The target is the FAD-binding FR-type domain of human NADH-cytochrome b5 reductase-like.

Target sequence: ETFVAFCIIAMDRLTKDTYRVRFALPGNSQLGLRPGQHLILRGIVDDLEIQRAYTPISPANAEGYFEVLIKCYQMGLMSRYVESWRVGDTAFWRGPFGDFFYK

Starting Fv, with VH and VL each numbered sequentially: VH: EVQLVESGGGLVQPGGSLRLSCAASGFKIRGYLFNWVRQAPGKGLEWVGQIRNTPGGETTHYAESVKGRFTISRDDSKNSLYLQMNSLKTEDTAVYYCARYESTEEYSRLYWGQGTTVTVSS VL: DIVMTQTPLSLSVTPGQPASISCKSSQSLVDYFGDTYLNWVLQKPGQSPQRLIYEASKRDSGVPDRFSGSGSGTDFTLKISRVEAEDVGVYYCMQDLLTLTFGQGTKLEIK

All structures and effects described here are computed predictions, untested by experiment.

## Step 1: VH 56, VL 31 and 37

VH G56H in CDR-H2 came with VL D31E and Y37S in CDR-L1. The glycine had grazed target Glu83 and Arg86, the aspartate had salt-bridged target Lys71, and the tyrosine had packed along target Thr15 to Asp17, hydrogen-bonding to Thr15, Asp17 and Lys71.

Predicted binding was weaker. The histidine reached target Met11, Tyr19 and Trp85, and the glutamate paired with Lys16 and Lys71 but approached acidic Asp17. The serine bonded only to target Lys16, so losing the ring plausibly outweighed the gains.

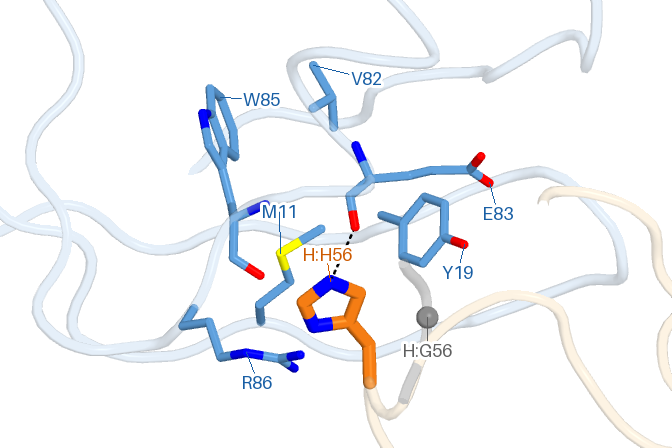
VH G56H near target Met11, Tyr19 and Trp85, with the old binder overlaid on the new pose (old side chain gray, new orange, target blue). Dashes in these pictures mark polar contacts in a single prediction; the description keeps to bonds found in a majority of the models.

## Step 2: VH 33, 52, 55 and 56

The mutations were VH L33E, R52T, P55S and G56A. Only VH Arg52 had made substantial contact, bonding to target Tyr19 and lying against like-charged Arg13.

The set was predicted to be neutral. VH Glu33 salt-bridged target Arg13, but hydrogen bonds to target Arg13, Tyr19 and Glu83 disappeared, perhaps cancelling the better charge match.

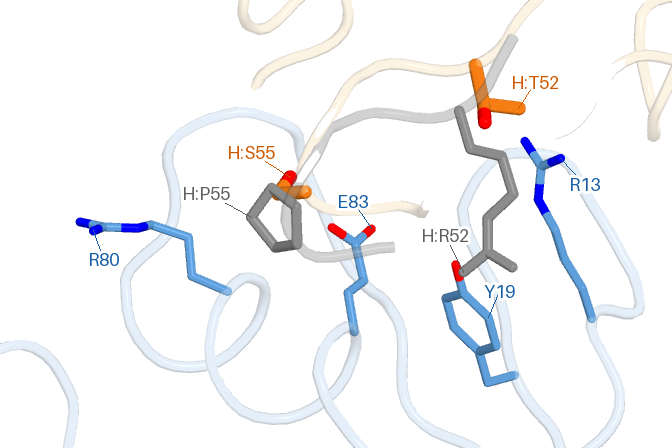
VH R52T and P55S beside target Arg13, Tyr19, Arg80 and Glu83.

## Step 3: VH 52, 56 and 103, VL 98

VH R52P, G56W and S103L accompanied VL L98W. Besides the arginine and glycine just discussed, this replaced a CDR-H3 serine skimming target Tyr73 to Met75 and a CDR-L3 leucine resting on target Arg13 and Thr15.

Computed binding hardly moved, leaving the starting design as the incumbent. VH Trp56 covered target Met11 and Tyr19, and VH Leu103 met target Asp17 and Tyr73. Lost contacts with target Thr15 may have offset this packing.

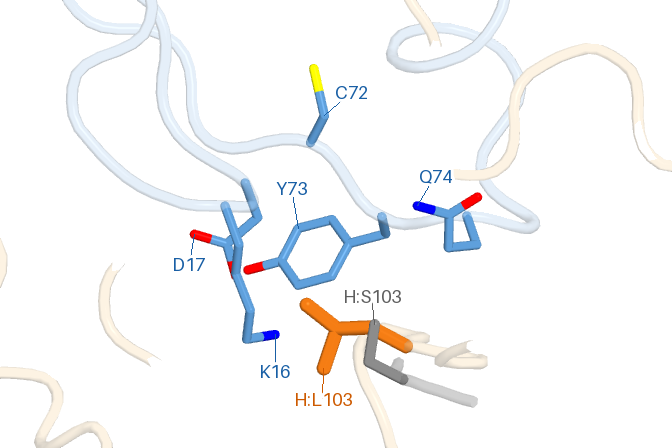
VH S103L among target Asp17, Tyr73 and Gln74.

## Step 4: VH 52, 53 and 57

CDR-H2 took VH R52G, N53R and G57N. The arginine had crowded target Arg13, the asparagine had hydrogen-bonded to Glu83, and the glycine had brushed Arg86.

This design outperformed the start in silico and became the incumbent. VH Arg53 salt-bridged target Glu83 and bonded to the Lys16 backbone, while VH Gly52 made no lasting contact. Moving the positive charge from a basic neighbour to an acidic one may have helped, although no mutation was isolated.

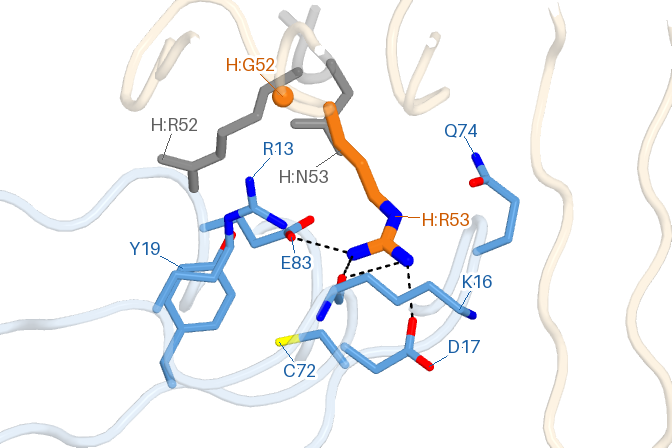
VH N53R and R52G with target Arg13, Lys16 and Glu83.

## Step 5: VH 50 and 105, VL 33

Next came VH Q50E and E105T with VL F33N. The glutamine had bonded to target Arg13, the glutamate had leaned on Tyr73, and the phenylalanine had covered Thr18, Leu69 and Lys71.

Computed binding went down sharply. VH Glu50 salt-bridged target Arg13 and VH Thr105 stayed on target Tyr73, but VL Asn33 scarcely reached the surface and VL Asp31 lost its salt bridge. The likeliest cost was uncovering the nonpolar patch around target Leu69.

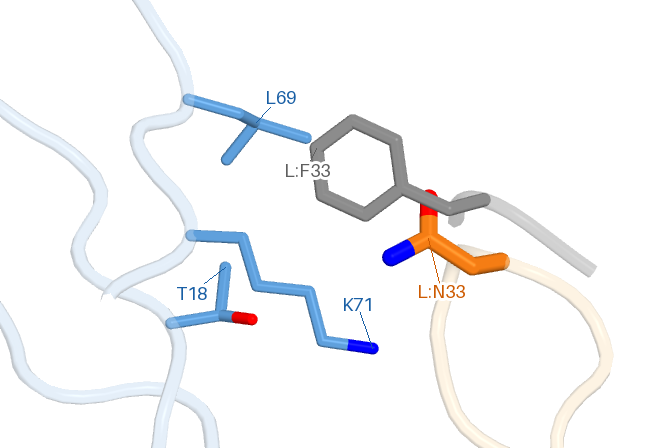
VL F33N facing target Thr18, Leu69 and Lys71.

## Step 6: VH 50, 53 and 57

VH Q50K, R53V and N57Y replaced the partners of target Arg13 and Glu83, plus an asparagine loosely touching target Trp85.

The combination was predicted to be deleterious. The valine met target Gln74 and the tyrosine target Met11 and Asp12, while the lysine sat near target Arg13. That repulsion and the loss of a polar partner for target Glu83 probably both contributed.

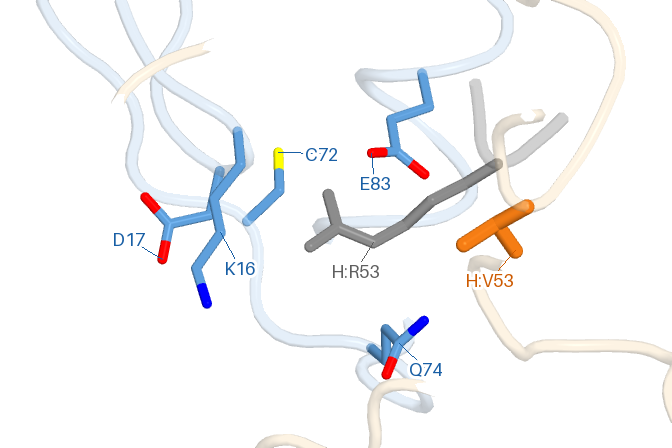
VH R53V near target Lys16, Gln74 and Glu83.

## Step 7: VH 55, 103 and 106

Of the residues changed by VH P55S, S103I and E106D, only the serine had held the target, hydrogen-bonding to Lys16 and the Gln74 backbone.

Predicted binding was about the same. VH Ile103 kept the backbone pairing and added packing against target Lys16, Asp17 and Tyr73, possibly an even trade for the serine's bond to the lysine.

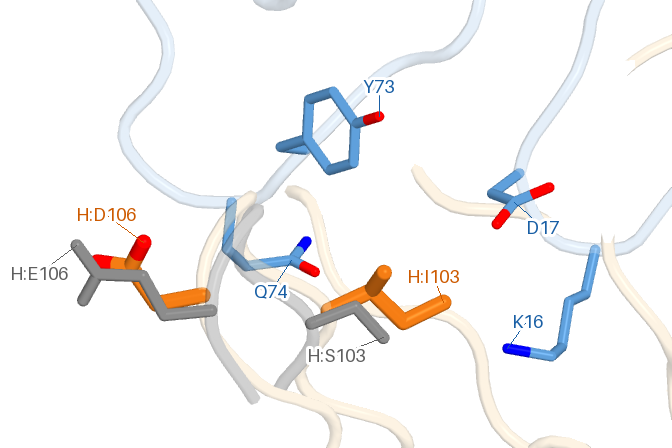
VH S103I and E106D with target Lys16, Asp17, Tyr73 and Gln74.

## Step 8: VH 102, 104 and 105, VL 37

VH E102Q, T104I and E105Y were combined with VL Y37R. The CDR-H3 residues had lain along target Tyr73 and Gln74, while VL Tyr37 had contacted target Lys16 and Lys71.

The design badly underperformed in silico. No reliable binding geometry emerged, so contacts could not explain it, though an arginine between two target lysines was a reasonable suspect.

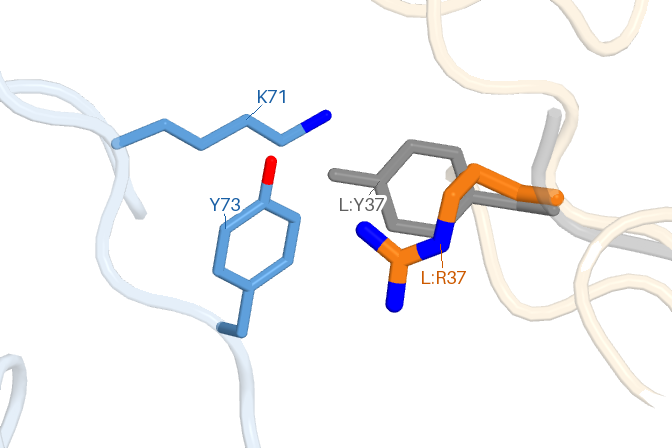
VL Y37R with target Lys71 and Tyr73, the old binder overlaid on the new pose.

## Step 9: VH 32, 53 and 102, VL 37

This step joined VH Y32T, R53Y and E102F to VL Y37K. VH Tyr32 and Glu102 had rested on target Gln74, VH Arg53 had paired with target Glu83, and VL Tyr37 had engaged target Lys16 and Lys71.

The result was expected to be a far weaker binder. Again it could not be placed with confidence; repulsion at VL 37 was plausible but inseparable from the VH changes.

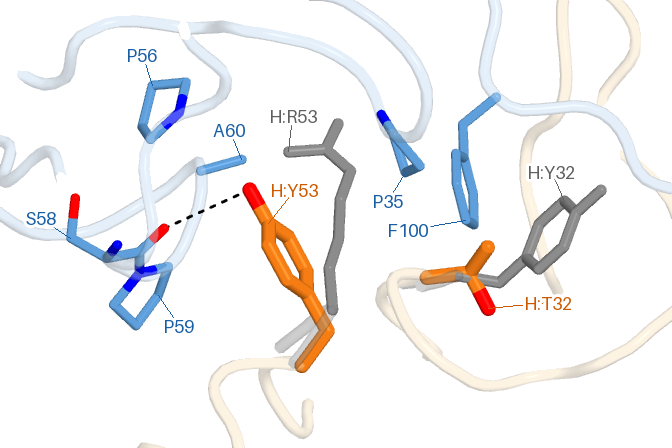
VH R53Y and Y32T with target Pro35, Pro56 and Phe100, the old binder overlaid on the new pose.

## Step 10: VH 30 and 31, VL 98

VH R30Y and G31N in CDR-H1 came with VL L98S. The arginine had lacked a stable partner, the glycine backbone had bonded to target Gln74, and the leucine had covered target Arg13 and Thr15.

Computed binding went down. VH Asn31 kept the backbone bond and reached target Arg80, but VL Ser98 made only glancing contact and VL Tyr37 slipped off target Lys16. Serine was probably too small to maintain the packing.

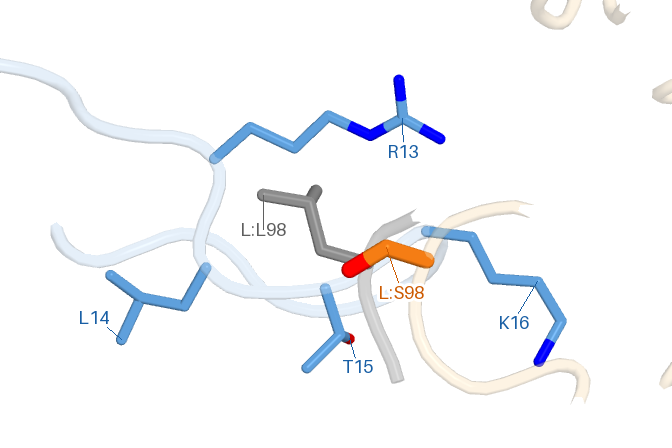
VL L98S beside target Arg13 to Lys16.

## Step 11: VH 52 and 57, VL 97

The mutations were VH G52T and N57R with VL L97Q. The VH residues had made little or no contact; the leucine had lain against target Thr15, pairing backbones with Lys16.

Predicted binding was stronger, making this the incumbent. VH Arg57 bonded to the target Trp85 backbone and lay against Arg86 despite their like charges. VH Thr52 grazed target Arg13, and VL Gln97 preserved the leucine's contacts. The longer reach of CDR-H2 may have contributed.

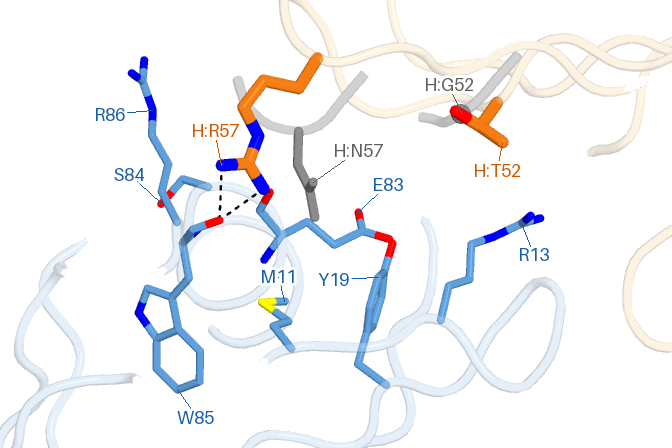
VH N57R and G52T near target Arg13, Trp85 and Arg86.

## Step 12: VH 57 and 103, VL 97

VH R57N and S103I were tried with VL Q97K. The old residues had contacted, respectively, target Trp85 and Arg86, Gln74, and Thr15 and Lys16.

These mutations were predicted to be neutral. Each position kept its hydrogen bond to the target backbone, which may explain the tolerance. VH Ile103 added packing, while VH Arg53 lost its salt bridges.

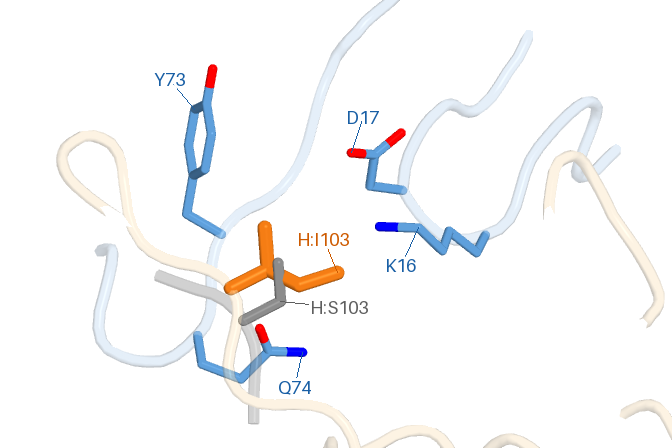
VH S103I beside target Lys16, Tyr73 and Gln74.

## Step 13: VH 28, 55, 56 and 103

VH K28N, P55S and G56A changed residues without persistent contacts, and VH S103I replaced the serine paired with target Gln74.

In silico, the design roughly matched the incumbent. The VH Ala56 backbone bonded to target Arg86, and VH Ile103 settled against target Lys16 and Asp17. Losing the bridge from VH Arg53 to target Asp17 perhaps balanced these additions.

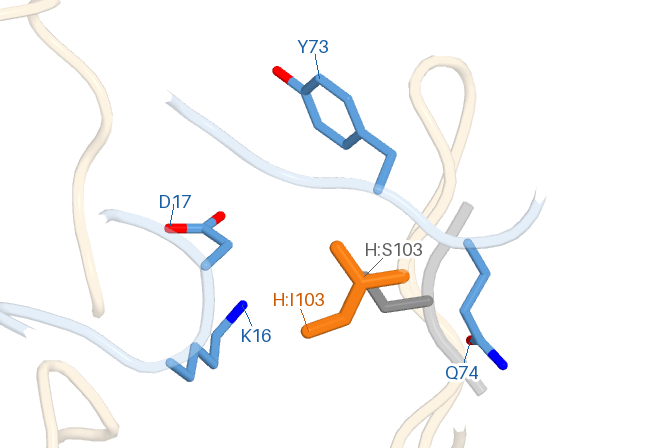
VH S103I with target Lys16, Asp17 and Gln74.

## Step 14: VH 53 and 103, VL 97

VH R53N and S103N accompanied VL Q97E. The arginine had bridged target Asp17 and Glu83; the other two had paired backbones with target Gln74 and Lys16.

Computed binding stayed level. Both backbone pairings survived, and VH Asn53 hydrogen-bonded to target Arg13 and Glu83, suggesting that an uncharged polar residue could also serve there.

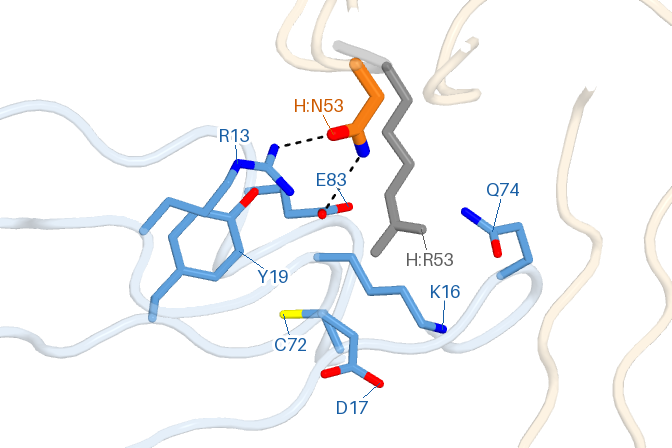
VH R53N among target Arg13, Asp17 and Glu83.

## Step 15: VH 30, 34, 56 and 103

VH R30G, F34M, G56A and S103I were introduced together. Only the serine had steadily engaged the target, at the Gln74 backbone.

The set was predicted to be beneficial and was kept. VH Ala56 packed against target Glu83, VH Ile103 against target Lys16, and VH Pro55 against target Arg80 and Glu83. Since G56A and S103I also appeared in neutral step 13, the difference may lie in retaining the proline or in indirect effects from CDR-H1.

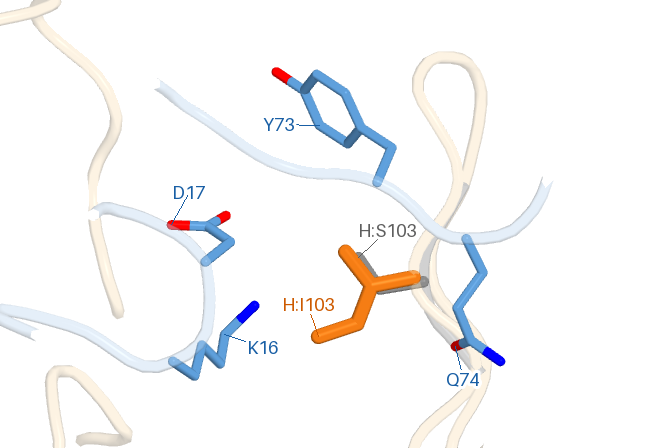
VH S103I near target Lys16, Asp17, Tyr73 and Gln74.

## What the predictions favor

The best design came from step 15 and was expected to be a far stronger binder than the start. It carried VH R30G, F34M, R52T, N53R, G56A, G57R and S103I, plus VL L97Q.

Final sequence: VH: EVQLVESGGGLVQPGGSLRLSCAASGFKIGGYLMNWVRQAPGKGLEWVGQITRTPARETTHYAESVKGRFTISRDDSKNSLYLQMNSLKTEDTAVYYCARYEITEEYSRLYWGQGTTVTVSS VL: DIVMTQTPLSLSVTPGQPASISCKSSQSLVDYFGDTYLNWVLQKPGQSPQRLIYEASKRDSGVPDRFSGSGSGTDFTLKISRVEAEDVGVYYCMQDQLTLTFGQGTKLEIK

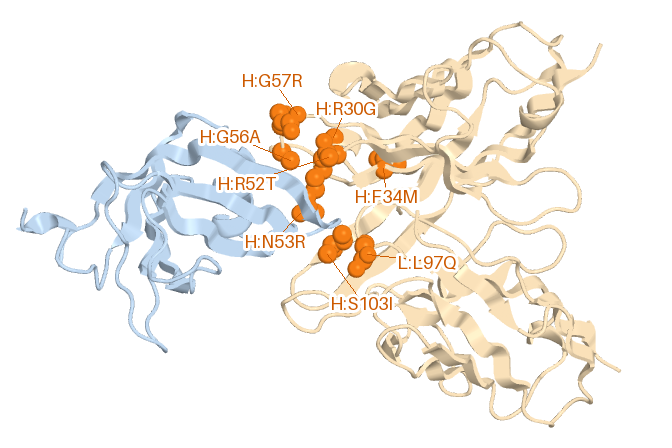
The final complex, with the target pale blue, the binder pale orange and side chains differing from the start as orange spheres.

The predictions favor a light chain that covers target Thr15, Lys16, Leu69 and Lys71, using aromatics at VL 32, 33 and 37, acids at VL 31 and 35, and a bulky hydrophobic residue at VL 98. VL 97 and VH 103 pair with the target backbone and accept varied side chains.

In CDR-H2, they favor uncharged residues at VH 50 and 52 beside target Arg13, a hydrogen-bond donor at VH 53 for target Glu83, and compact nonpolar residues at VH 55 and 56 against the target helix.

They argue against added positive charge near target Arg13 or Lys71, and against small polar replacements at VL 33, 37 or 98. Because mutations always came in groups, each of these preferences remains an inference.